# Nanobody design against an HPt domain-containing protein

The target is an HPt domain-containing protein from Cytophagales.

Target sequence: MRTFRMSTDTARRPLFIDFDAYTDGDPEFKKEITDLMIDNLQEMQQVLQIASKQNDLALFQKVCHKIKATLDMLEDKELLEVVAQLKISMADAELVKLLDRLCIDIIASLNESK

Starting nanobody, numbered sequentially along the chain: QVQLVESGGGSVQAGGSLRLSCAASGSGIITKYGGWFRQAPGKEREGVAALNYSSGKTYYADSVKGRFTVSLDNAKNTVYLQMNSLKPEDTALYYCAAIILIFDDGELVDRNLYWGQGTQVTVSA

This is the structural model for those sequences.
């Protein structure tokens, strides 16, 4: 039975990638891609906190460049829009909090898809 | 530091063949997974072929099965896509993707996903 969760619950953020289309149902390869994406998002979260505290835009831009393949493969429009704005300016503390929350939610969904 | 460079694209007539290459630059690298995606104008990006080097398992989209072959050469840090019996519907920008391990002095120092800039394949009727 498919379960739909309302936004008032601890609803999982949907993933916009079909892992079976990319991995041909290979569980070892699915796990490897998924673990890599999780590691990349966690590194972006860590750098986000440092860069926002130091107002070091170049540091944030560097991690985004490093993990660009993960960002592109996820195809999450809200994530990409927030990243793009923070690559221009880190002045909006609410955007910093939003990106951190998006990463948490996406990582949770990736962990469940393993 | 590591970059993927696609080559081998071009124009051919239907029924023709092309071999795409995706060379990874850098020393101390090993490709663990290599794959190809394509995107035609106005269409969604789709997976074409992939190879898990560790398991030997391959993936091919239904539309290319029996015509395309993916391979890895870790000694050359290169992922290949052999495309035979090409059809006009194969016209697209072809991207390679790879999971690459980086070793320094025999130790694993990095693991990341890389995506190339793409190479154009045009198949005329």
């Amino acid at each position: 039975m498919r379960t739909f969760r309302m936004s008032t619950d601890t609803a999982r953020r949907p993933l916009f990638i079909d892992f079976d289309a990319y991995t041909d149902g290979d569980p070892e390869f699915k796990k490897e891609i998924t673990d890599l994406m999780i590691d990349n998002l966690q590194e972006m979260q860590q750098v986000l906190q440092i860069a926002s505290k130091q107002n070091d835009l170049a540091l944030f831009q560097k991690v985004c460049h490093k993990i660009k393949a993960t960002l592109d493969m996820l195809e999450d429009k809200e994530l990409l829009e927030v990243v793009a704005q923070l690559k221009i300016s880190m002045a909006d503390a609410e955007l910093v909090k939003l990106l951190d929350r998006l990463c948490i939610d996406i990582i949770a969904s990736l962990n469940e898809s393993k | 530091q590591v970059q993927l460079v696609e080559s081998g694209g071009g124009s051919v007539q239907a029924g023709g063949s092309l071999r795409l290459s995706c060379a990874a630059s850098g020393s101390g690298i090993i490709t663990k997974y290599g794959g190809w995606f394509r995107q035609a104008p106005g269409k969604e990006r789709e997976g074409v072929a992939a190879l898990n080097y560790s398991s030997g398992k391959t993936y091919y989209a239904d539309s290319v099965k029996g015509r395309f072959t993916v391979s890895l050469d870790n000694a050359k840090n290169t992922v290949y896509l052999q495309m035979n019996s090409l059809k006009p519907e194969d016209t697209a920008l072809y991207y390679c993707a790879a999971i690459i391990l980086i070793f320094d002095d025999g130790e694993l120092v990095d693991r990341n996903l890389y995506w190339g800039q793409g190479t154009q394949v045009t198949v005329s009727a």

All structures and binding outcomes here are computer predictions, not measurements.

## Candidate 1: N52R

Problem: The binder's Asn52, in CDR2, only grazes the target's Asp26. Is the N52R variant predicted to bind less well than the starting design?

Solution: Yes, far less well. The model finds no reliable binding pose. Although the nearby target surface is acidic, arginine's broad guanidinium group may not fit here.

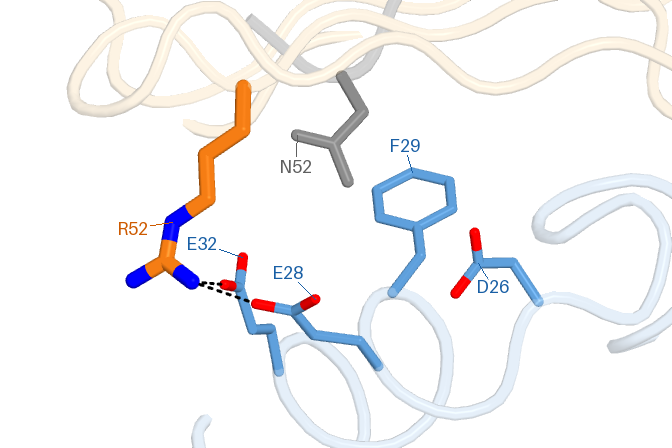
N52R near Asp26, Glu28, Phe29 and Glu32, with the old side chain gray, the new one orange and target residues blue. Each close-up shows one of several predicted models, with close polar atoms joined by dashes; the text goes by what most predictions agree on, which may be fewer bonds.

## Candidate 2: R111W

Problem: The binder's Arg111, in CDR3, lies against the target's Leu36 and forms a salt bridge with Asp39. Is R111W predicted to make a tighter or a looser binder?

Solution: Much looser, with no dependable pose. Tryptophan offers hydrophobic surface but cannot pair with a carboxylate, so the lost charge and added bulk are likely causes.

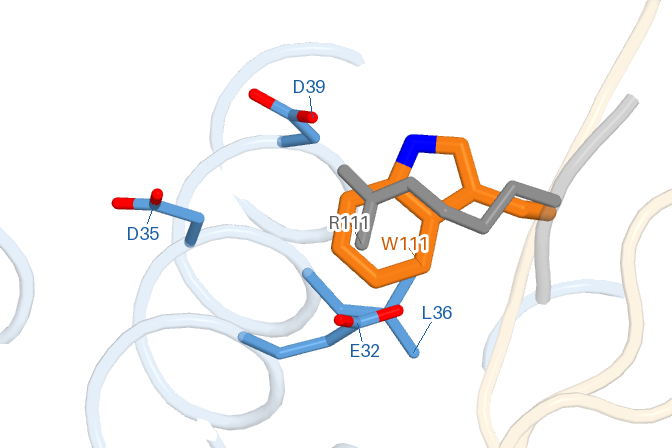
R111W overlaid on the earlier pose, near the target's Glu32, Asp35, Leu36 and Asp39.

## Candidate 3: Y53W

Problem: The binder's Tyr53, in CDR2, has no lasting target contact. Does Y53W undermine predicted binding?

Solution: Yes, it does. Trp53 also stays off the target, while the binder's Ile99 gains contact with the target's Glu32. These contacts do not explain the decline.

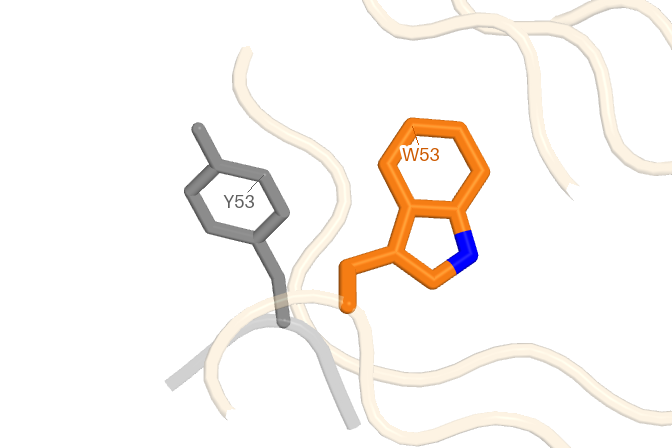
Y53W, with no target residue close enough to draw.

## Candidate 4: Y33N

Problem: The binder's Tyr33, in CDR1, rests against the target's Phe29. Does Y33N affect modelled binding?

Solution: It seems to: binding weakens sharply, and no convincing pose emerges. Asparagine is probably too short to replace tyrosine's side chain against Phe29.

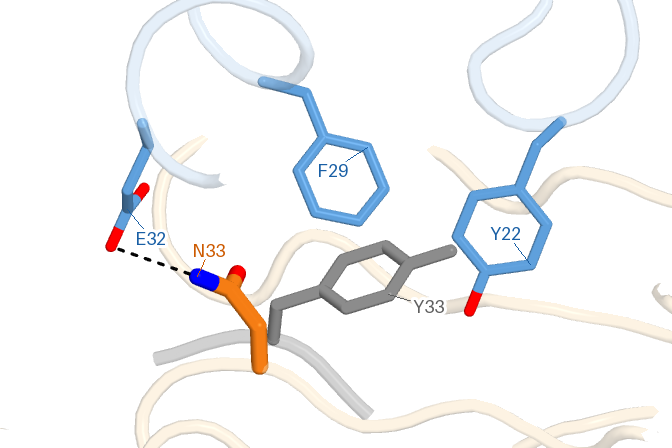
Y33N near the target's Tyr22, Phe29 and Glu32.

## Candidate 5: T58Y

Problem: The binder's Thr58, in CDR2, makes no consistent target contact. Could you order T58Y without expecting to lose binding?

Solution: Yes, predicted binding holds about steady. Tyr58 does not engage the target either, which probably explains why the ring is tolerated. The substitution is not kept.

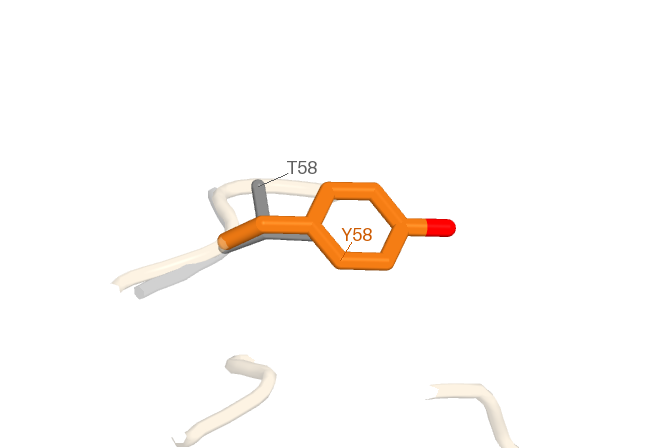
T58Y, with no target residue within drawing range.

## Candidate 6: N112Y

Problem: The binder's Asn112, in CDR3, hydrogen-bonds to the backbone of the target's Lys66. Is the N112Y variant predicted to bind less well than the working design?

Solution: Yes, by a wide margin, and the model cannot place it reliably. Tyrosine presumably cannot reproduce the small amide's close approach to that backbone.

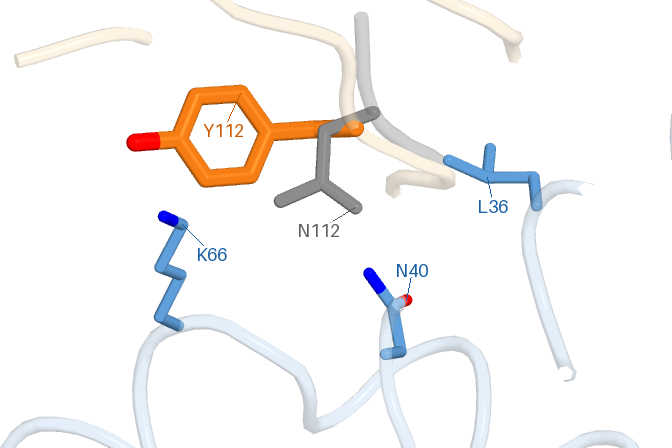
N112Y near the target's Leu36, Asn40 and Lys66.

## Candidate 7: I30T

Problem: The binder's Ile30, in CDR1, has no stable target contact. Is I30T predicted to make a tighter or a looser binder?

Solution: Tighter, and I30T enters the working design. Thr30 also stays off the target, so contacts do not explain the gain. A smaller, polar residue may suit the loop itself.

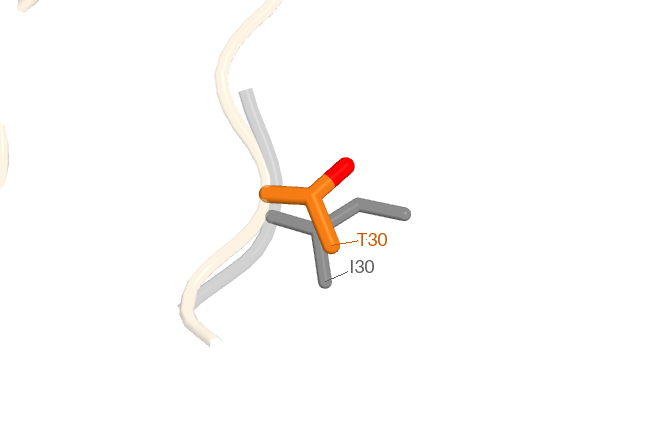
I30T, with no target residue near enough to show.

## Candidate 8: N52K

Problem: In the working design, the binder's Asn52 just brushes the target's Glu28. Does N52K undermine predicted binding?

Solution: No, it improves it, and N52K is carried forward alongside I30T. Lys52 forms a salt bridge with Glu28. Since arginine fared badly here, charge alone seems insufficient: lysine's slim, flexible chain may fit where guanidinium cannot.

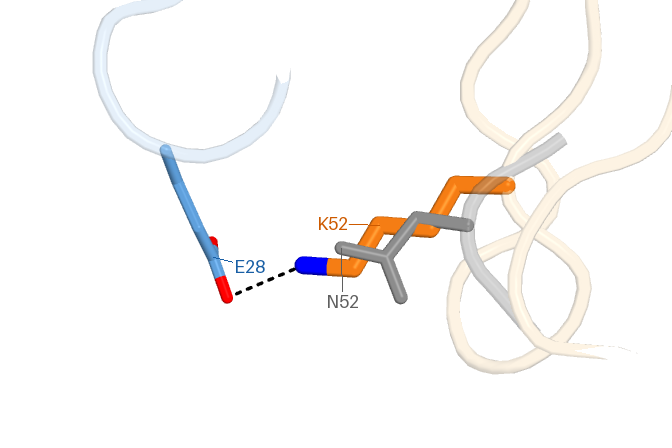
N52K beside the target's Glu28.

## Candidate 9: Y114D

Problem: The binder's Tyr114, in CDR3, has only marginal contact with the target's Ala69. Does Y114D affect modelled binding?

Solution: It seems to: binding falls steeply, leaving no trustworthy pose. So light a contact hardly explains this. The ring may instead support CDR3's shape.

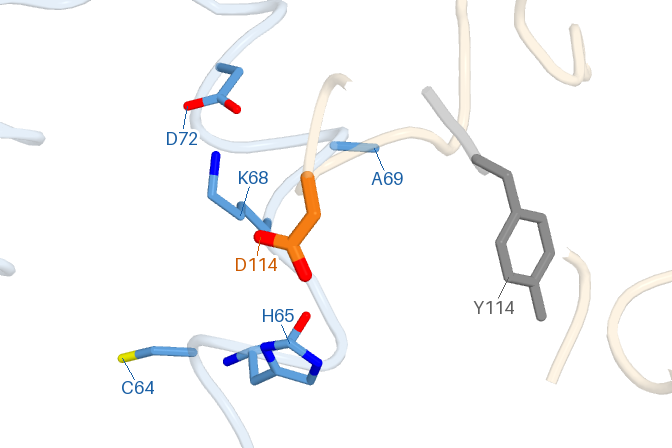
Y114D overlaid on the earlier pose, near the target's His65, Lys68, Ala69 and Asp72.

## Candidate 10: Y59F

Problem: The binder's Tyr59, in CDR2, lies against the target's Asp24, Asp26 and Phe29 and hydrogen-bonds to Asp26. Could you order Y59F without expecting to lose binding?

Solution: Yes, predicted binding stays about level. Phe59 loses the hydrogen bond but keeps the packing and adds the target's Thr23, suggesting that the ring matters more than the hydroxyl. The working design retains tyrosine.

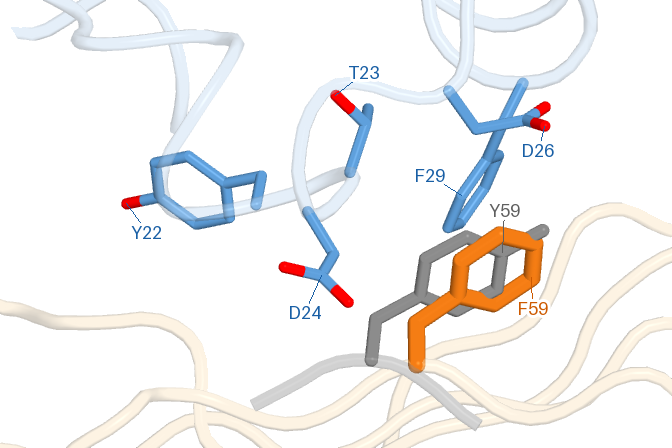
Y59F near the target's Thr23, Asp24, Asp26 and Phe29.

## Candidate 11: Y114K

Problem: The binder's Tyr114 still only skims the target's Ala69. Is the Y114K variant predicted to bind less well than the working design?

Solution: Yes, far less well, with no credible pose. Both charges fare badly here, which points to losing tyrosine, or introducing any charge, as the cause.

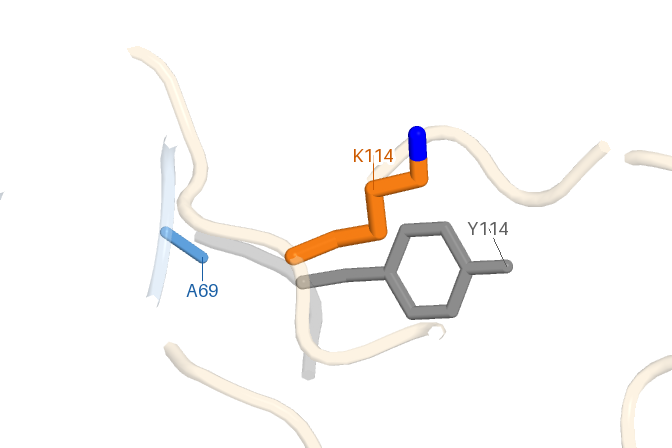
Y114K overlaid on the earlier pose, beside the target's Ala69.

## Candidate 12: K57Y

Problem: The binder's Lys57, in CDR2, forms a salt bridge with the target's Asp26. Is K57Y predicted to make a tighter or a looser binder?

Solution: Much looser. Tyr57 makes no lasting target contact, though the binder's Ile99 picks up the target's Glu32. This acidic target loop apparently needs a positive partner.

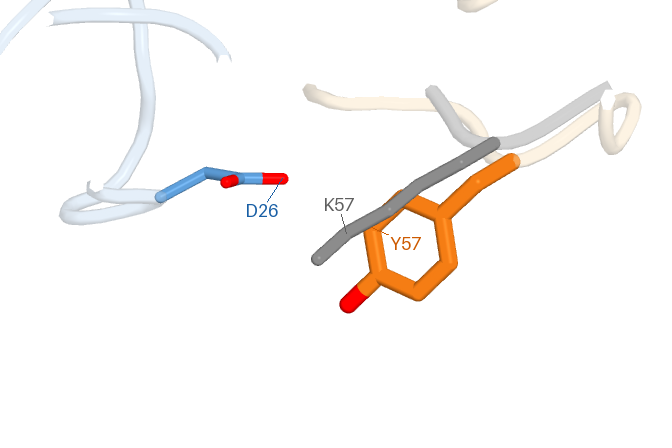
K57Y beside the target's Asp26.

## Candidate 13: Y33F

Problem: The binder's Tyr33 now sits against the target's Phe29 and Glu32. Does Y33F undermine predicted binding?

Solution: Yes, severely. Phe33 has no steady hold on the target, and the binder's Ala50 and Tyr59 lose Phe29, while its Trp115 gains the target's Tyr22. Neither asparagine nor phenylalanine suffices, so ring and hydroxyl together may seat this patch.

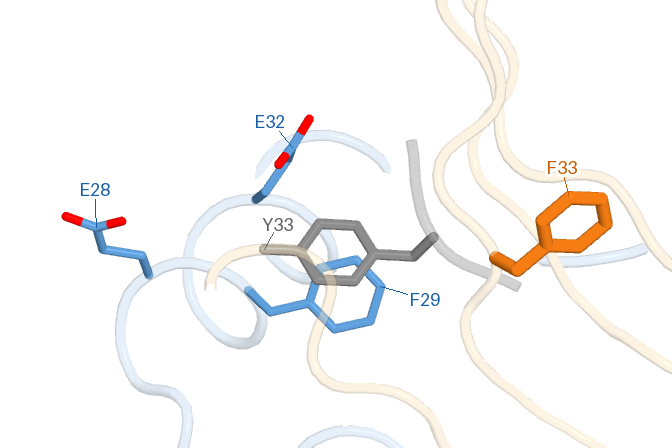
Y33F near the target's Glu28, Phe29 and Glu32.

## Candidate 14: L113V

Problem: The binder's Leu113, in CDR3, nestles among the target's Leu36, Ala69 and Met73. Does L113V affect modelled binding?

Solution: It seems to: binding weakens greatly. Val113 keeps Leu36 and Ala69 but misses Met73. The binder's framework Arg45 also loses its hydrogen bond to the target's Asp72 backbone and its salt bridge with Glu75. Valine likely underfills this hydrophobic patch, shifting the neighboring contacts.

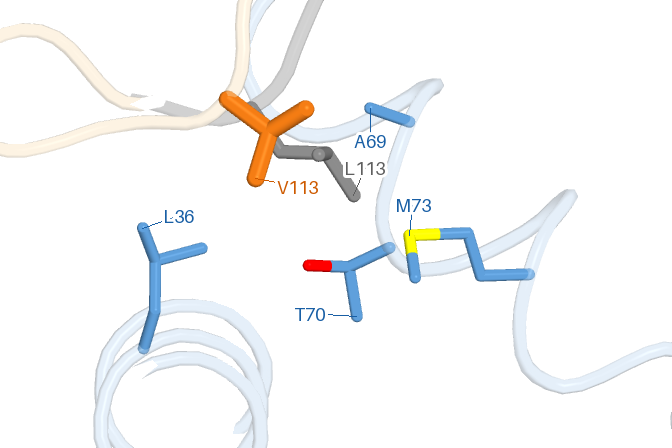
L113V near the target's Leu36, Ala69, Thr70 and Met73.

## Candidate 15: N112T

Problem: The binder's Asn112 still hydrogen-bonds to the target's Lys66 backbone. Could you order N112T without expecting to lose binding?

Solution: No, predicted binding drops sharply. Thr112 bonds to the target's Asn40 instead. The binder's Leu113 and Trp115 lose the target's Met73, and the target's Glu75 loses its salt bridge with Arg45 while lying near the binder's like-charged Glu44. Together with N112Y, this suggests that asparagine's backbone bond positions CDR3.

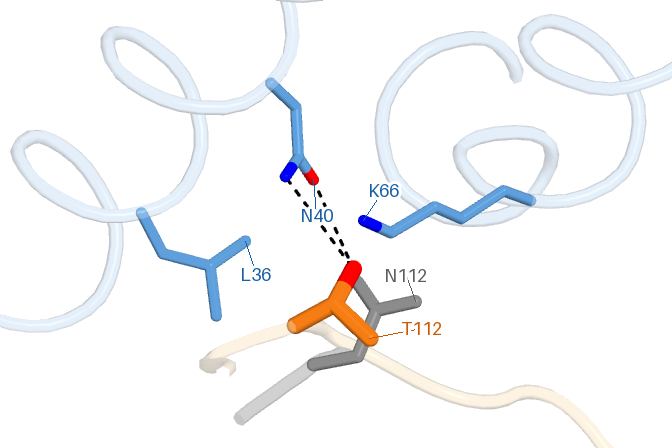
N112T near the target's Leu36, Asn40 and Lys66.

## Candidate 16: K52R

Problem: The binder's Lys52 forms a salt bridge with the target's Glu28. Is the K52R variant predicted to bind less well than the working design?

Solution: Yes, far less well, and no reliable pose remains. The charge is unchanged, so, as with N52R, arginine's shape is the likely obstacle.

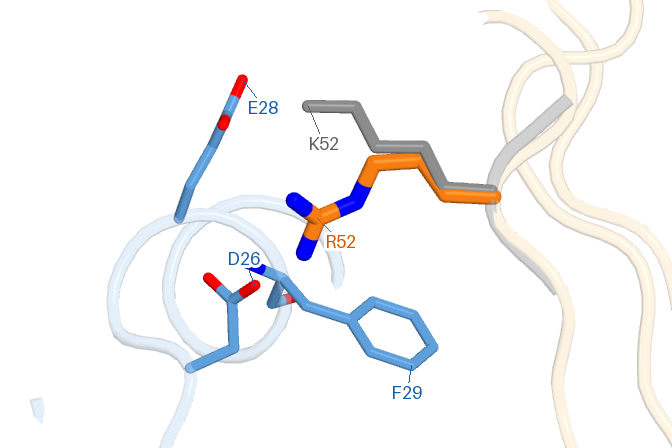
K52R overlaid on the earlier pose, near the target's Asp26, Glu28 and Phe29.

## Candidate 17: T31I

Problem: The binder's Thr31, in CDR1, has no persistent target contact. Is T31I predicted to make a tighter or a looser binder?

Solution: Tighter, and T31I joins the working design. Ile31 stays off the target, while the binder's Ile99 gains the target's Glu32. That contact also appears with Y53W and K57Y, which fare worse, so the cause remains unclear.

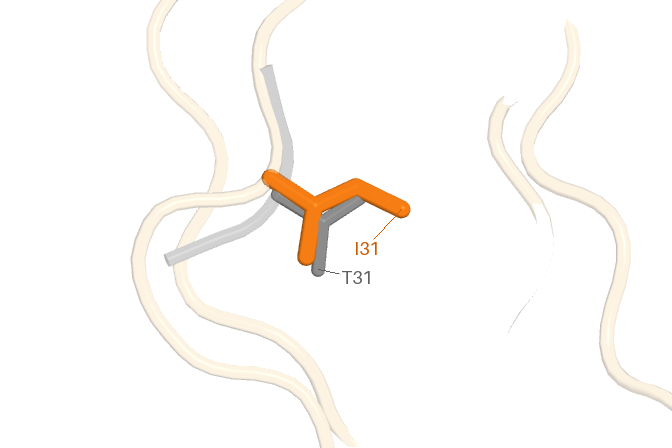
T31I, with no target residue close enough to draw.

## The final design

The best design combines I30T, T31I and N52K. It has a confidently modelled interface and is predicted to bind far better than the starting nanobody.

Final sequence: QVQLVESGGGSVQAGGSLRLSCAASGSGITIKYGGWFRQAPGKEREGVAALKYSSGKTYYADSVKGRFTVSLDNAKNTVYLQMNSLKPEDTALYYCAAIILIFDDGELVDRNLYWGQGTQVTVSA

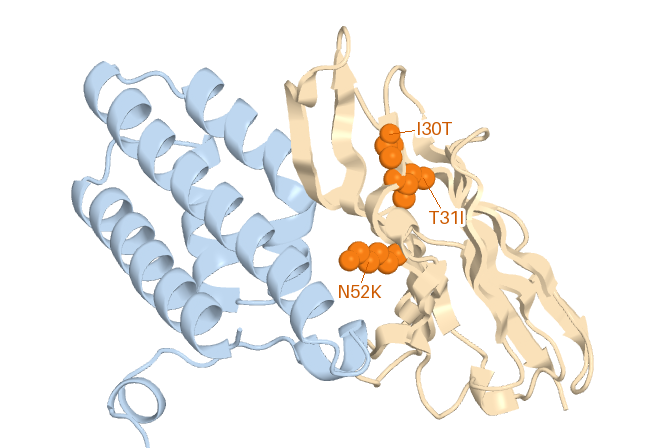
The final complex, with the target pale blue, the binder pale orange and side chains that differ from the start as orange spheres.

## What this target wants from a binder

The predictions favor positive side chains facing the target's acidic residues: the binder's Lys52 at Glu28, Lys57 at Asp26, and Arg111 at Glu32 and Asp39. The binder's Lys32 and Arg45 also pair with Glu32 and Glu75 respectively, though neither is varied here.

Around the target's Phe29, they favor tyrosine at binder position 33 and either tyrosine or phenylalanine at 59. The hydrophobic patch of Leu36, Ala69 and Met73 suits the binder's Leu113, supported by Ile99 and the framework's Phe37 and Trp115. Beside it, Asn112 suits the target's Asn40 and Lys66 backbone. Away from the contacts, the binder's Thr30 and Ile31 are favored for uncertain reasons.

The predictions argue against arginine at binder position 52, aromatic replacements for Lys57 or Arg111, tryptophan at 53, a charge at 114, and shortening Leu113. Even conservative-looking substitutions such as Y33F and N112T carry a large predicted cost.